Substitutions in a nanobody designed against an antibiotic biosynthesis monooxygenase domain protein

The target was an antibiotic biosynthesis monooxygenase domain protein from Leadbettera azotonutricia.

Target sequence: MKPCSCLLYLFSMLIRYNTAITLIRKDYMVKVIATNYLNPDKAKDAEPIFRELIAATRKEKGCIEYRLFKKNGEPGVYVFIEEWESQPILDKHMASEHFTRLIPQIDKFKIKDMGVQILEEFK

Starting nanobody, numbered sequentially along the chain: DVQLVESGGGLVQAGGSLRLSCAASGFTYRDFVSYWGRQAPGKGREWVSGISQDGSYAAYASSVKGRFTISRDNAKNTLYLQMNNLKPEDTALYYCVKMSLRRSRYTNILLFITYWGQGTQVTVSS

In silico complex, binder last:
């Protein structure tokens, strides 16, 4: 009998939270382009580190997309295309064990700082 | 530019405690994460503990979980590591790392920059 009352309360709370969460996620979902500039002569040695980072990152809650591309025509340039549910989720990723352990291992191969573009979807 | 200065290291007996500090100075546009690493003699660098900029998320290496606590005071731009129940295998040079963004003036591209401290020695005698 009372499952209707409990369900209505929970449903009302879920609707209120879902509406706020939906608006926040639609407004605050984070698309990231992260460009790594590596020494072309040593870039292949970085690839196992990238593979480990990708595998661990794809297991993170709130990771919607995490893919790495070689930029066509630019040896040593590797581009992450990422999507995260929110900025706090992206911040948690950057504080993760795998990110903080693995990214510094890439630093020895870099010829300049990683470029980061944080994008909002046009709708 | 950013400087990181660690302090609080020293000689301590096994079972003891130390509190490390990492004071950051200089301009940053936006900080993401800070972490502690350590390097024992003749060994590679080991990640110890990291904390997000707002302090809402912290993670620990399995070897220190339950004994070490990472924290930060953003008003003082300082990172801390409380180390309890220290063991001889905790002997190492402890260094802090900050990962930040800097704005490029002429593009919408942010630059991801990693800053390193010089480290503070922790020696745990048995």
């Amino acid at each position: 009998m009372k499952p209707c009352s409990c369900l209505l309360y929970l449903f009302s709370m879920l609707i209120r939270y879902n509406t706020a969460i939906t608006l926040i996620r639609k407004d605050y979902m984070v698309k990231v382009i992260a460009t790594n500039y590596l020494n072309p002569d040593k870039a292949k040695d970085a690839e196992p580190i990238f593979r480990e980072l990708i595998a661990a990152t794809r297991k993170e809650k709130g990771c919607i997309e995490y893919r790495l591309f070689k930029k066509n025509g630019e040896p040593g340039v590797y581009v992450f295309i990422e999507e995260w549910e929110s900025q706090p989720i992206l911040d948690k990723h950057m504080a993760s064990e795998h990110f903080t352990r693995l990214i510094p291992q890439i630093d020895k191969f870099k010829i300049k700082d990683m470029g980061v573009q944080i994008l909002e979807e046009f709708k | 530019d950013v400087q990181l200065v660690e302090s609080g290291g020293g000689l301590v007996q096994a079972g003891g405690s130390l509190r490390l500090s990492c004071a950051a100075s200089g301009f940053t546009y936006r900080d993401f994460v800070s972490y502690w690493g350590r390097q024992a003699p003749g060994k590679g660098r080991e990640w110890v503990s990291g904390i997000s900029q707002d302090g809402s998320y912290a993670a620990y290496a399995s070897s220190v979980k339950g004994r070490f606590t990472i924290s930060r005071d953003n008003a003082k731009n300082t990172l801390y590591l409380q180390m309890n129940n220290l063991k001889p295998e905790d002997t190492a040079l402890y260094y802090c790392v900050k990962m930040s963004l800097r704005r490029s003036r002429y593009t919408n591209i942010l630059l991801f920059i990693t800053y390193w401290g010089q480290g503070t020695q922790v020696t745990v005698s048995s």

All structures and binding effects here are model predictions, and experiments might show something different.

Mutant 1. The binder received R30Y+S52F. R30 in CDR1 had rested against target Q87, and S52 in CDR2 had grazed target A95. With both substitutions in the sequence, predicted affinity was lower. The mutant could not be placed reliably on the target. A phenyl ring may have been too large for the space beside A95, but neither substitution was tested alone. The starting design remained the parent sequence.

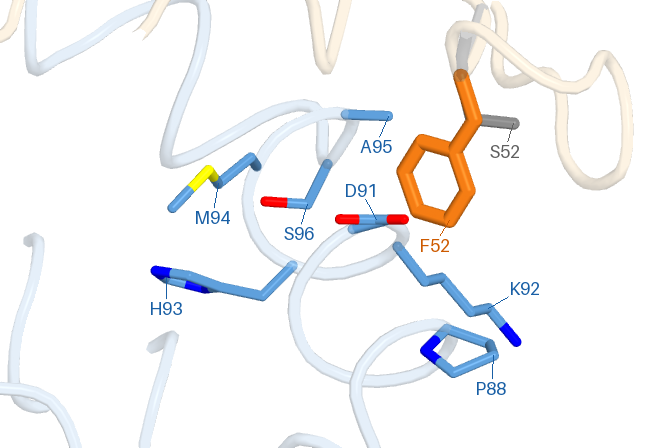
S52F overlaid on the parent's pose near target D91, K92, M94 and A95, with the old side chain gray, the new one orange and target residues blue. Here and below, any dashes link polar atoms that lie close in one sampled model; a bond that most other predictions lack is treated as absent in the text.

Mutant 2. The binder was altered by L101F in CDR3, where the leucine had touched target V116. Its modelled grip was thereby tightened. F101 kept that contact and also reached target M94. The larger ring probably bridged two hydrophobic side chains, one on a strand and one on a helix. L101F was carried forward.

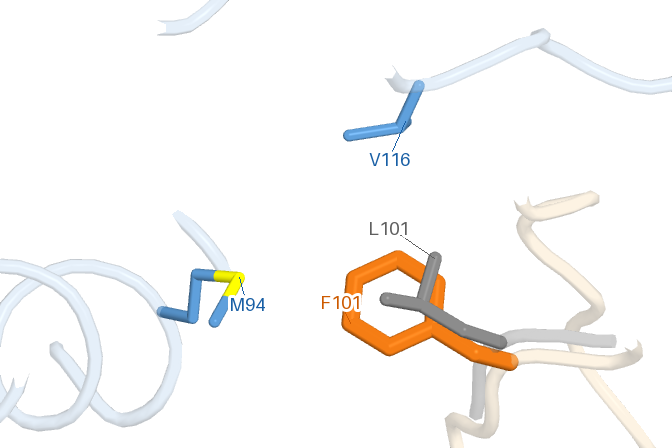
L101F with target M94 and V116.

Mutant 3. F32V changed a CDR1 residue that, in the new parent sequence, lay against target M94 and F99. Judged against that parent, the mutant's predicted hold was much firmer. V32 touched only M94, and binder F112 lost a contact with target I103. These losses did not explain the gain, although a smaller side chain may have eased crowding now that binder F101 also met M94. F32V was kept.

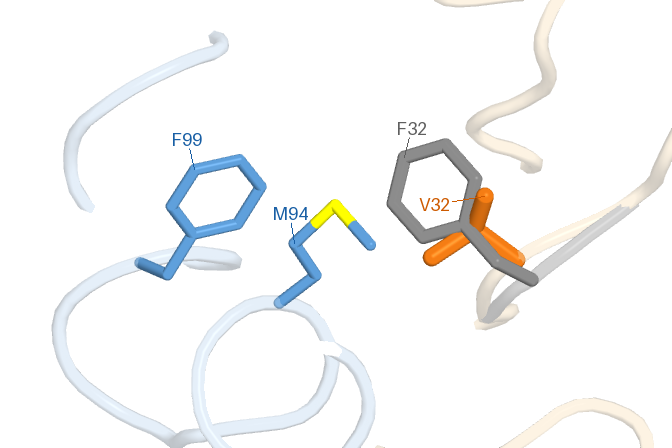
F32V with target M94 and F99.

Mutant 4. L110E replaced a CDR3 leucine that made both a backbone hydrogen bond and a nonpolar contact with target V116. Once it was in the sequence, computed affinity was far lower. E110 preserved the hydrogen bond but lost the packing. Backbone pairing alone seemed insufficient, and a carboxylate was probably a poor neighbor for this hydrophobic strand. The substitution was dropped.

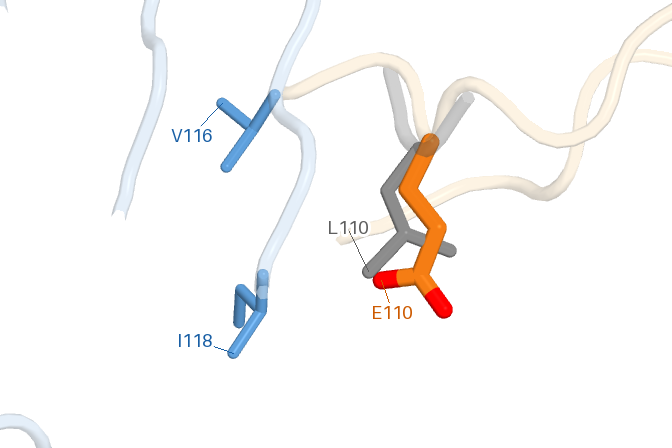
L110E with target V116 and I118.

Mutant 5. S52A removed the hydroxyl from the CDR2 serine that skimmed target A95. The binder's predicted grip stayed about as it was. A52 made the same marginal contact, suggesting that the hydroxyl contributed little and that either small residue fitted. The parent sequence kept S52.

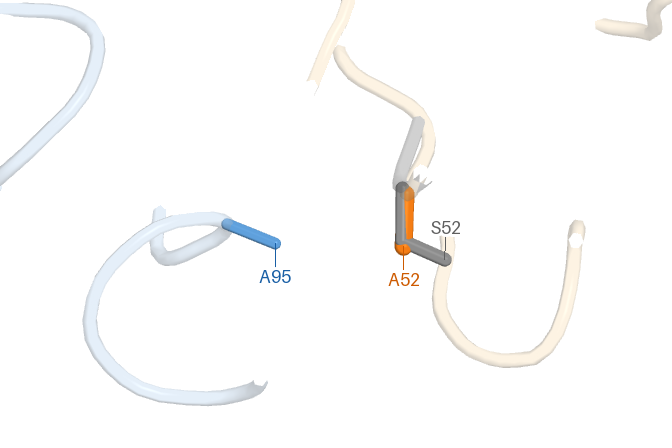
S52A with target A95.

Mutant 6. T114N changed a CDR3 threonine that sat against target P104. Relative to the parent sequence, the modelled hold was looser. N114 left P104 to touch and hydrogen-bond with target D107, while binder Y35 lost its hydrogen bond to the backbone of target T100. The new polar contact apparently did not repay what was given up, and T114 stayed.

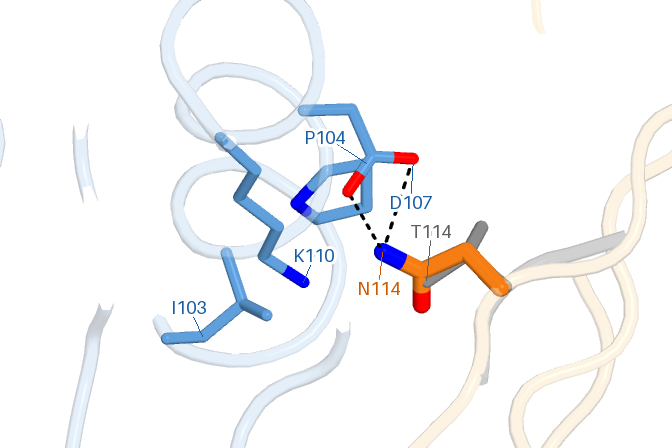
T114N with target I103, P104, D107 and K110.

Mutant 7. The binder received Q53K+T114R. Q53 in CDR2 had no consistent partner on the target, and T114 had touched target P104. With this pair in place, predicted affinity fell sharply. K53 found no partner either. R114 kept the P104 contact and formed a salt bridge with target D107, but it also came near the positive charge of target K110, and binder M99 lost contact with target I103. Repulsion or disturbed packing may have outweighed the salt bridge. Neither substitution was retained.

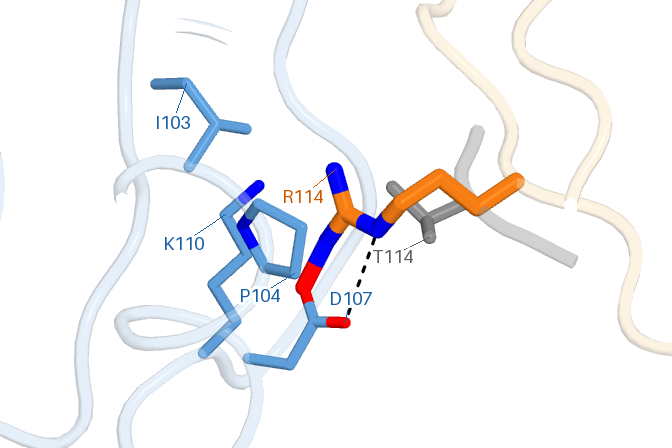
T114R with target I103, P104, D107 and K110.

Mutant 8. N108G+T114R paired the same replacement of the threonine beside target P104 with a change at a CDR3 asparagine that made no lasting target contact. The computed grip was greatly loosened. G108 was likewise out of contact. R114 touched target I103 and P104 and again bridged to D107 close to K110. Binder L110 gained target I118, but binder M99 once more lost I103. The repeated loss hinted that arginine and methionine competed for space, though both mutants carried a second change. The parent sequence was unchanged.

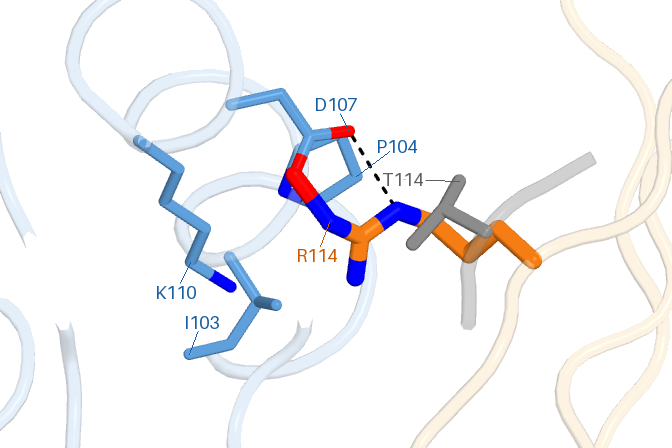
T114R, in the mutant also carrying N108G, with target I103, P104, D107 and K110.

Mutant 9. V33I+Y35F+F101M+F112L changed two residues each in CDR1 and CDR3. V33 had touched target A95 and T100, and Y35 had lain against target T100 and P104 while hydrogen-bonding to the T100 backbone. F101 had spanned target M94 and V116, and F112 had met target F99 and M114, pairing with the latter's backbone. The mutant's predicted hold was far looser than the parent's. I33 and L112 kept their predecessors' partners, but F35 lacked the hydrogen bond and M101 no longer reached V116. Those losses, or poorer filling by the nonaromatic side chains, could have been responsible. All four were discarded.

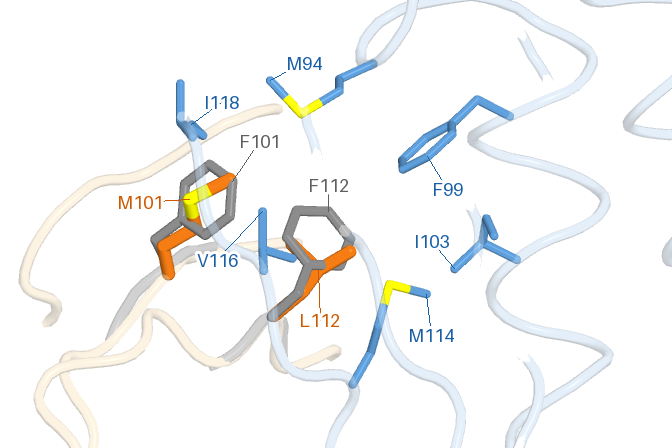
F112L and F101M with target M94, F99, I103, M114, V116 and I118.

Mutant 10. The binder received S52W+Y57L+L110S+L111V. In CDR2, S52 had brushed target A95 and Y57 had covered target K92 and A95. In CDR3, L110 had packed and paired with target V116, and L111 had touched target D113. With these four in the sequence, expected affinity was far lower, and no trustworthy binding arrangement emerged. Bulk at position 52 and lost hydrophobic surface at 57 and 110 were plausible causes that could not be separated. The set was dropped.

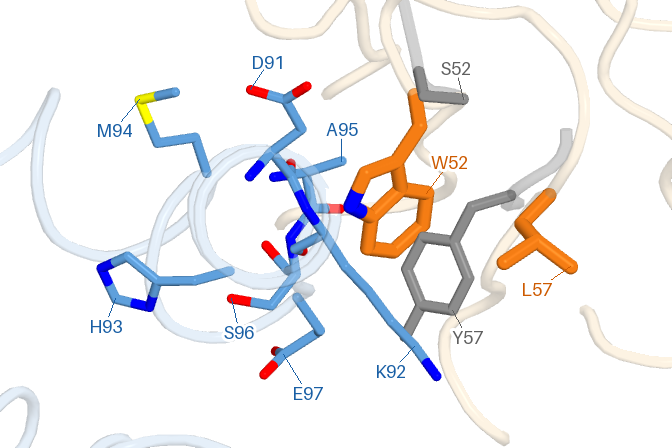
S52W and Y57L overlaid on the parent's pose beside target residues D91 through E97.

Mutant 11. The binder was altered by F112E, at the CDR3 residue that nestled against target F99 and M114 and shared a backbone hydrogen bond with M114. Its predicted grip was severely weakened, and its position on the target became uncertain. Putting a charge among these nonpolar side chains was probably costly, whereas leucine in mutant 9 had at least preserved the contacts. F112 was retained.

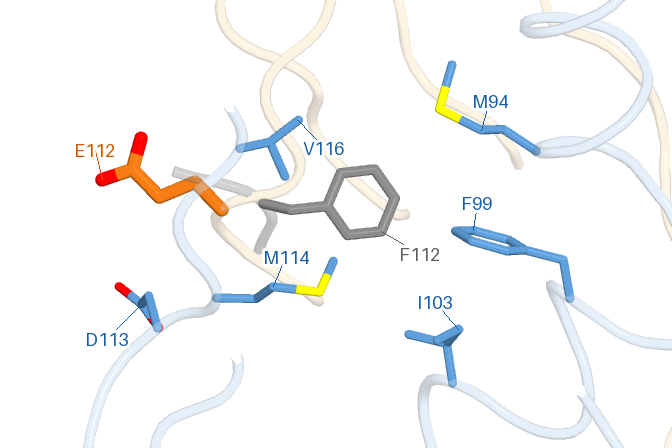
F112E overlaid on the parent's pose near target F99, I103, M114 and V116.

Mutant 12. F101L+I113L changed two CDR3 residues, of which F101 had touched target M94 and V116 and I113 had touched target D113. Against the parent sequence, the computed hold was looser. L113 still met D113, but L101 reached only V116. This mirrored mutant 2 and pointed to the lost M94 contact, although a cost from I113L was not excluded. Neither was kept.

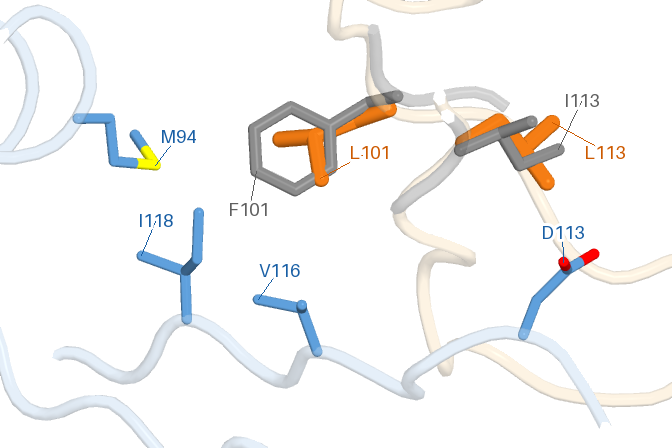
F101L and I113L with target M94, D113, V116 and I118.

Mutant 13. Y57L+F101V replaced the binder's aromatic rings over target K92 and A95 and between target M94 and V116. With both in the sequence, predicted affinity dropped steeply. The complex could not be modelled with confidence. The smaller side chains probably covered both patches less well, though their separate effects were unknown. The parent sequence stood.

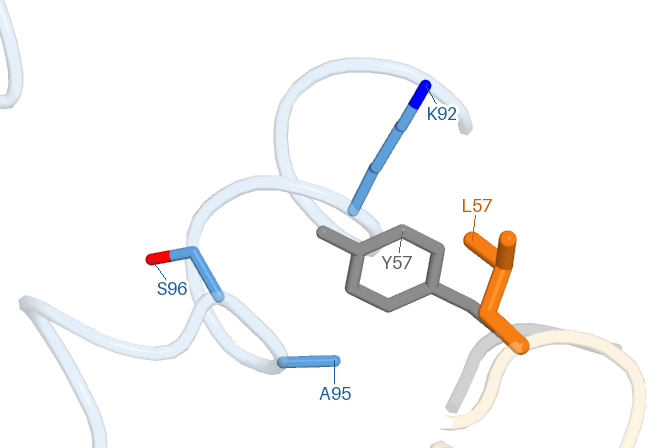
Y57L overlaid on the parent's pose near target K92, A95 and S96.

Mutant 14. The binder was altered by V33A+Q53K+M99N+T114R. V33 had touched target A95 and T100, Q53 had lacked a regular partner, M99 in CDR3 had contacted target F99, T100, I103 and P104, and T114 had met P104. The modelled grip was tightened. A33 kept only A95, N99 just grazed T100, and K53 now formed a salt bridge with target D91. R114 lay against I103 and P104 and bridged to target D107, still near K110. Binder L110 gained target I118, while binder Y35 lost its backbone hydrogen bond to T100.

The only differences from mutant 7 were V33A+M99N, so one or both had changed how Q53K+T114R fared. Shortening residue 99 may have made room for the arginine, and the smaller pair may have let K53 approach D91. All four were carried forward.

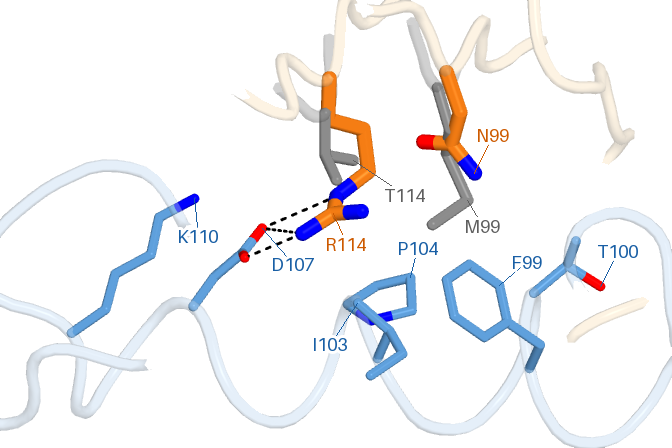
T114R and M99N with target F99, T100, I103, P104, D107 and K110.

Mutant 15. S100V+Y106S changed two CDR3 residues, neither of which had been in sustained contact with the target. Compared with the parent sequence, the predicted hold was firmer. V100 and S106 also lacked such contact, so the interface offered no explanation, though an effect on loop shape was possible. Both were kept.

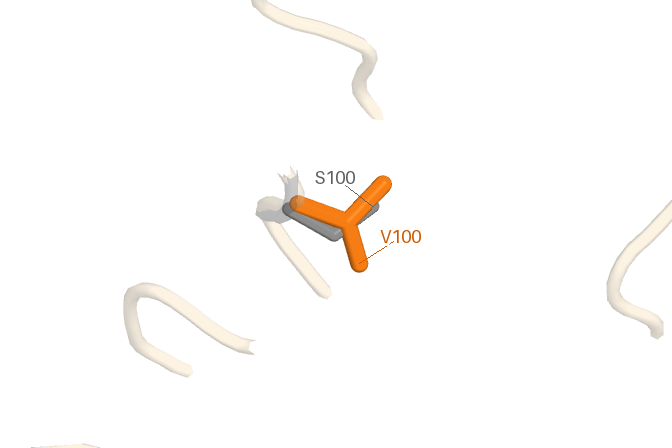
S100V, with no target residue close enough to be drawn.

Mutant 15 was the best design overall, with a confidently modelled interface and far stronger predicted binding than the start. It carried F32V+V33A+Q53K+M99N+S100V+L101F+Y106S+T114R.

Final sequence: DVQLVESGGGLVQAGGSLRLSCAASGFTYRDVASYWGRQAPGKGREWVSGISKDGSYAAYASSVKGRFTISRDNAKNTLYLQMNNLKPEDTALYYCVKNVFRRSRSTNILLFIRYWGQGTQVTVSS

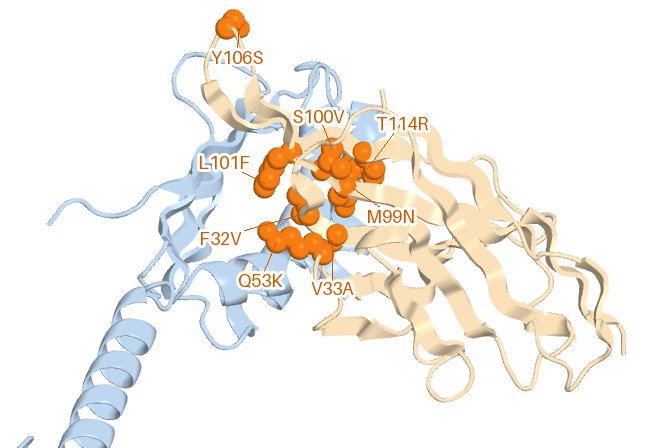
The final complex, with the target pale blue, the binder pale orange and side chains that differ from the start as orange spheres.

The predictions favored hydrophobic coverage of target M94, F99, M114 and V116, together with backbone pairing between CDR3 and the target at M114 and V116. On the binder, this meant phenylalanine at 101 to span target M94 and V116, a compact valine at 32, and large nonpolar residues at 110 and 112, as in L110 and F112. Binder Y35, W47, Y57 and W116 lay along the target's helical surface from K92 to P104, although none was tested alone. Positive residues at binder 53 and 114, facing target D91 and D107, were favored only in a mutant that also had smaller residues at 33 and 99.

The predictions argued against glutamate at binder 110 or 112, asparagine at 114, and arginine at 114 while V33 and M99 remained. Smaller side chains at 101 were also disfavored, as, less certainly, were bulky rings at 52 and leucine at 57. A new hydrogen bond or salt bridge did not ensure better predicted binding, which seemed to depend on how the neighboring side chains fitted together.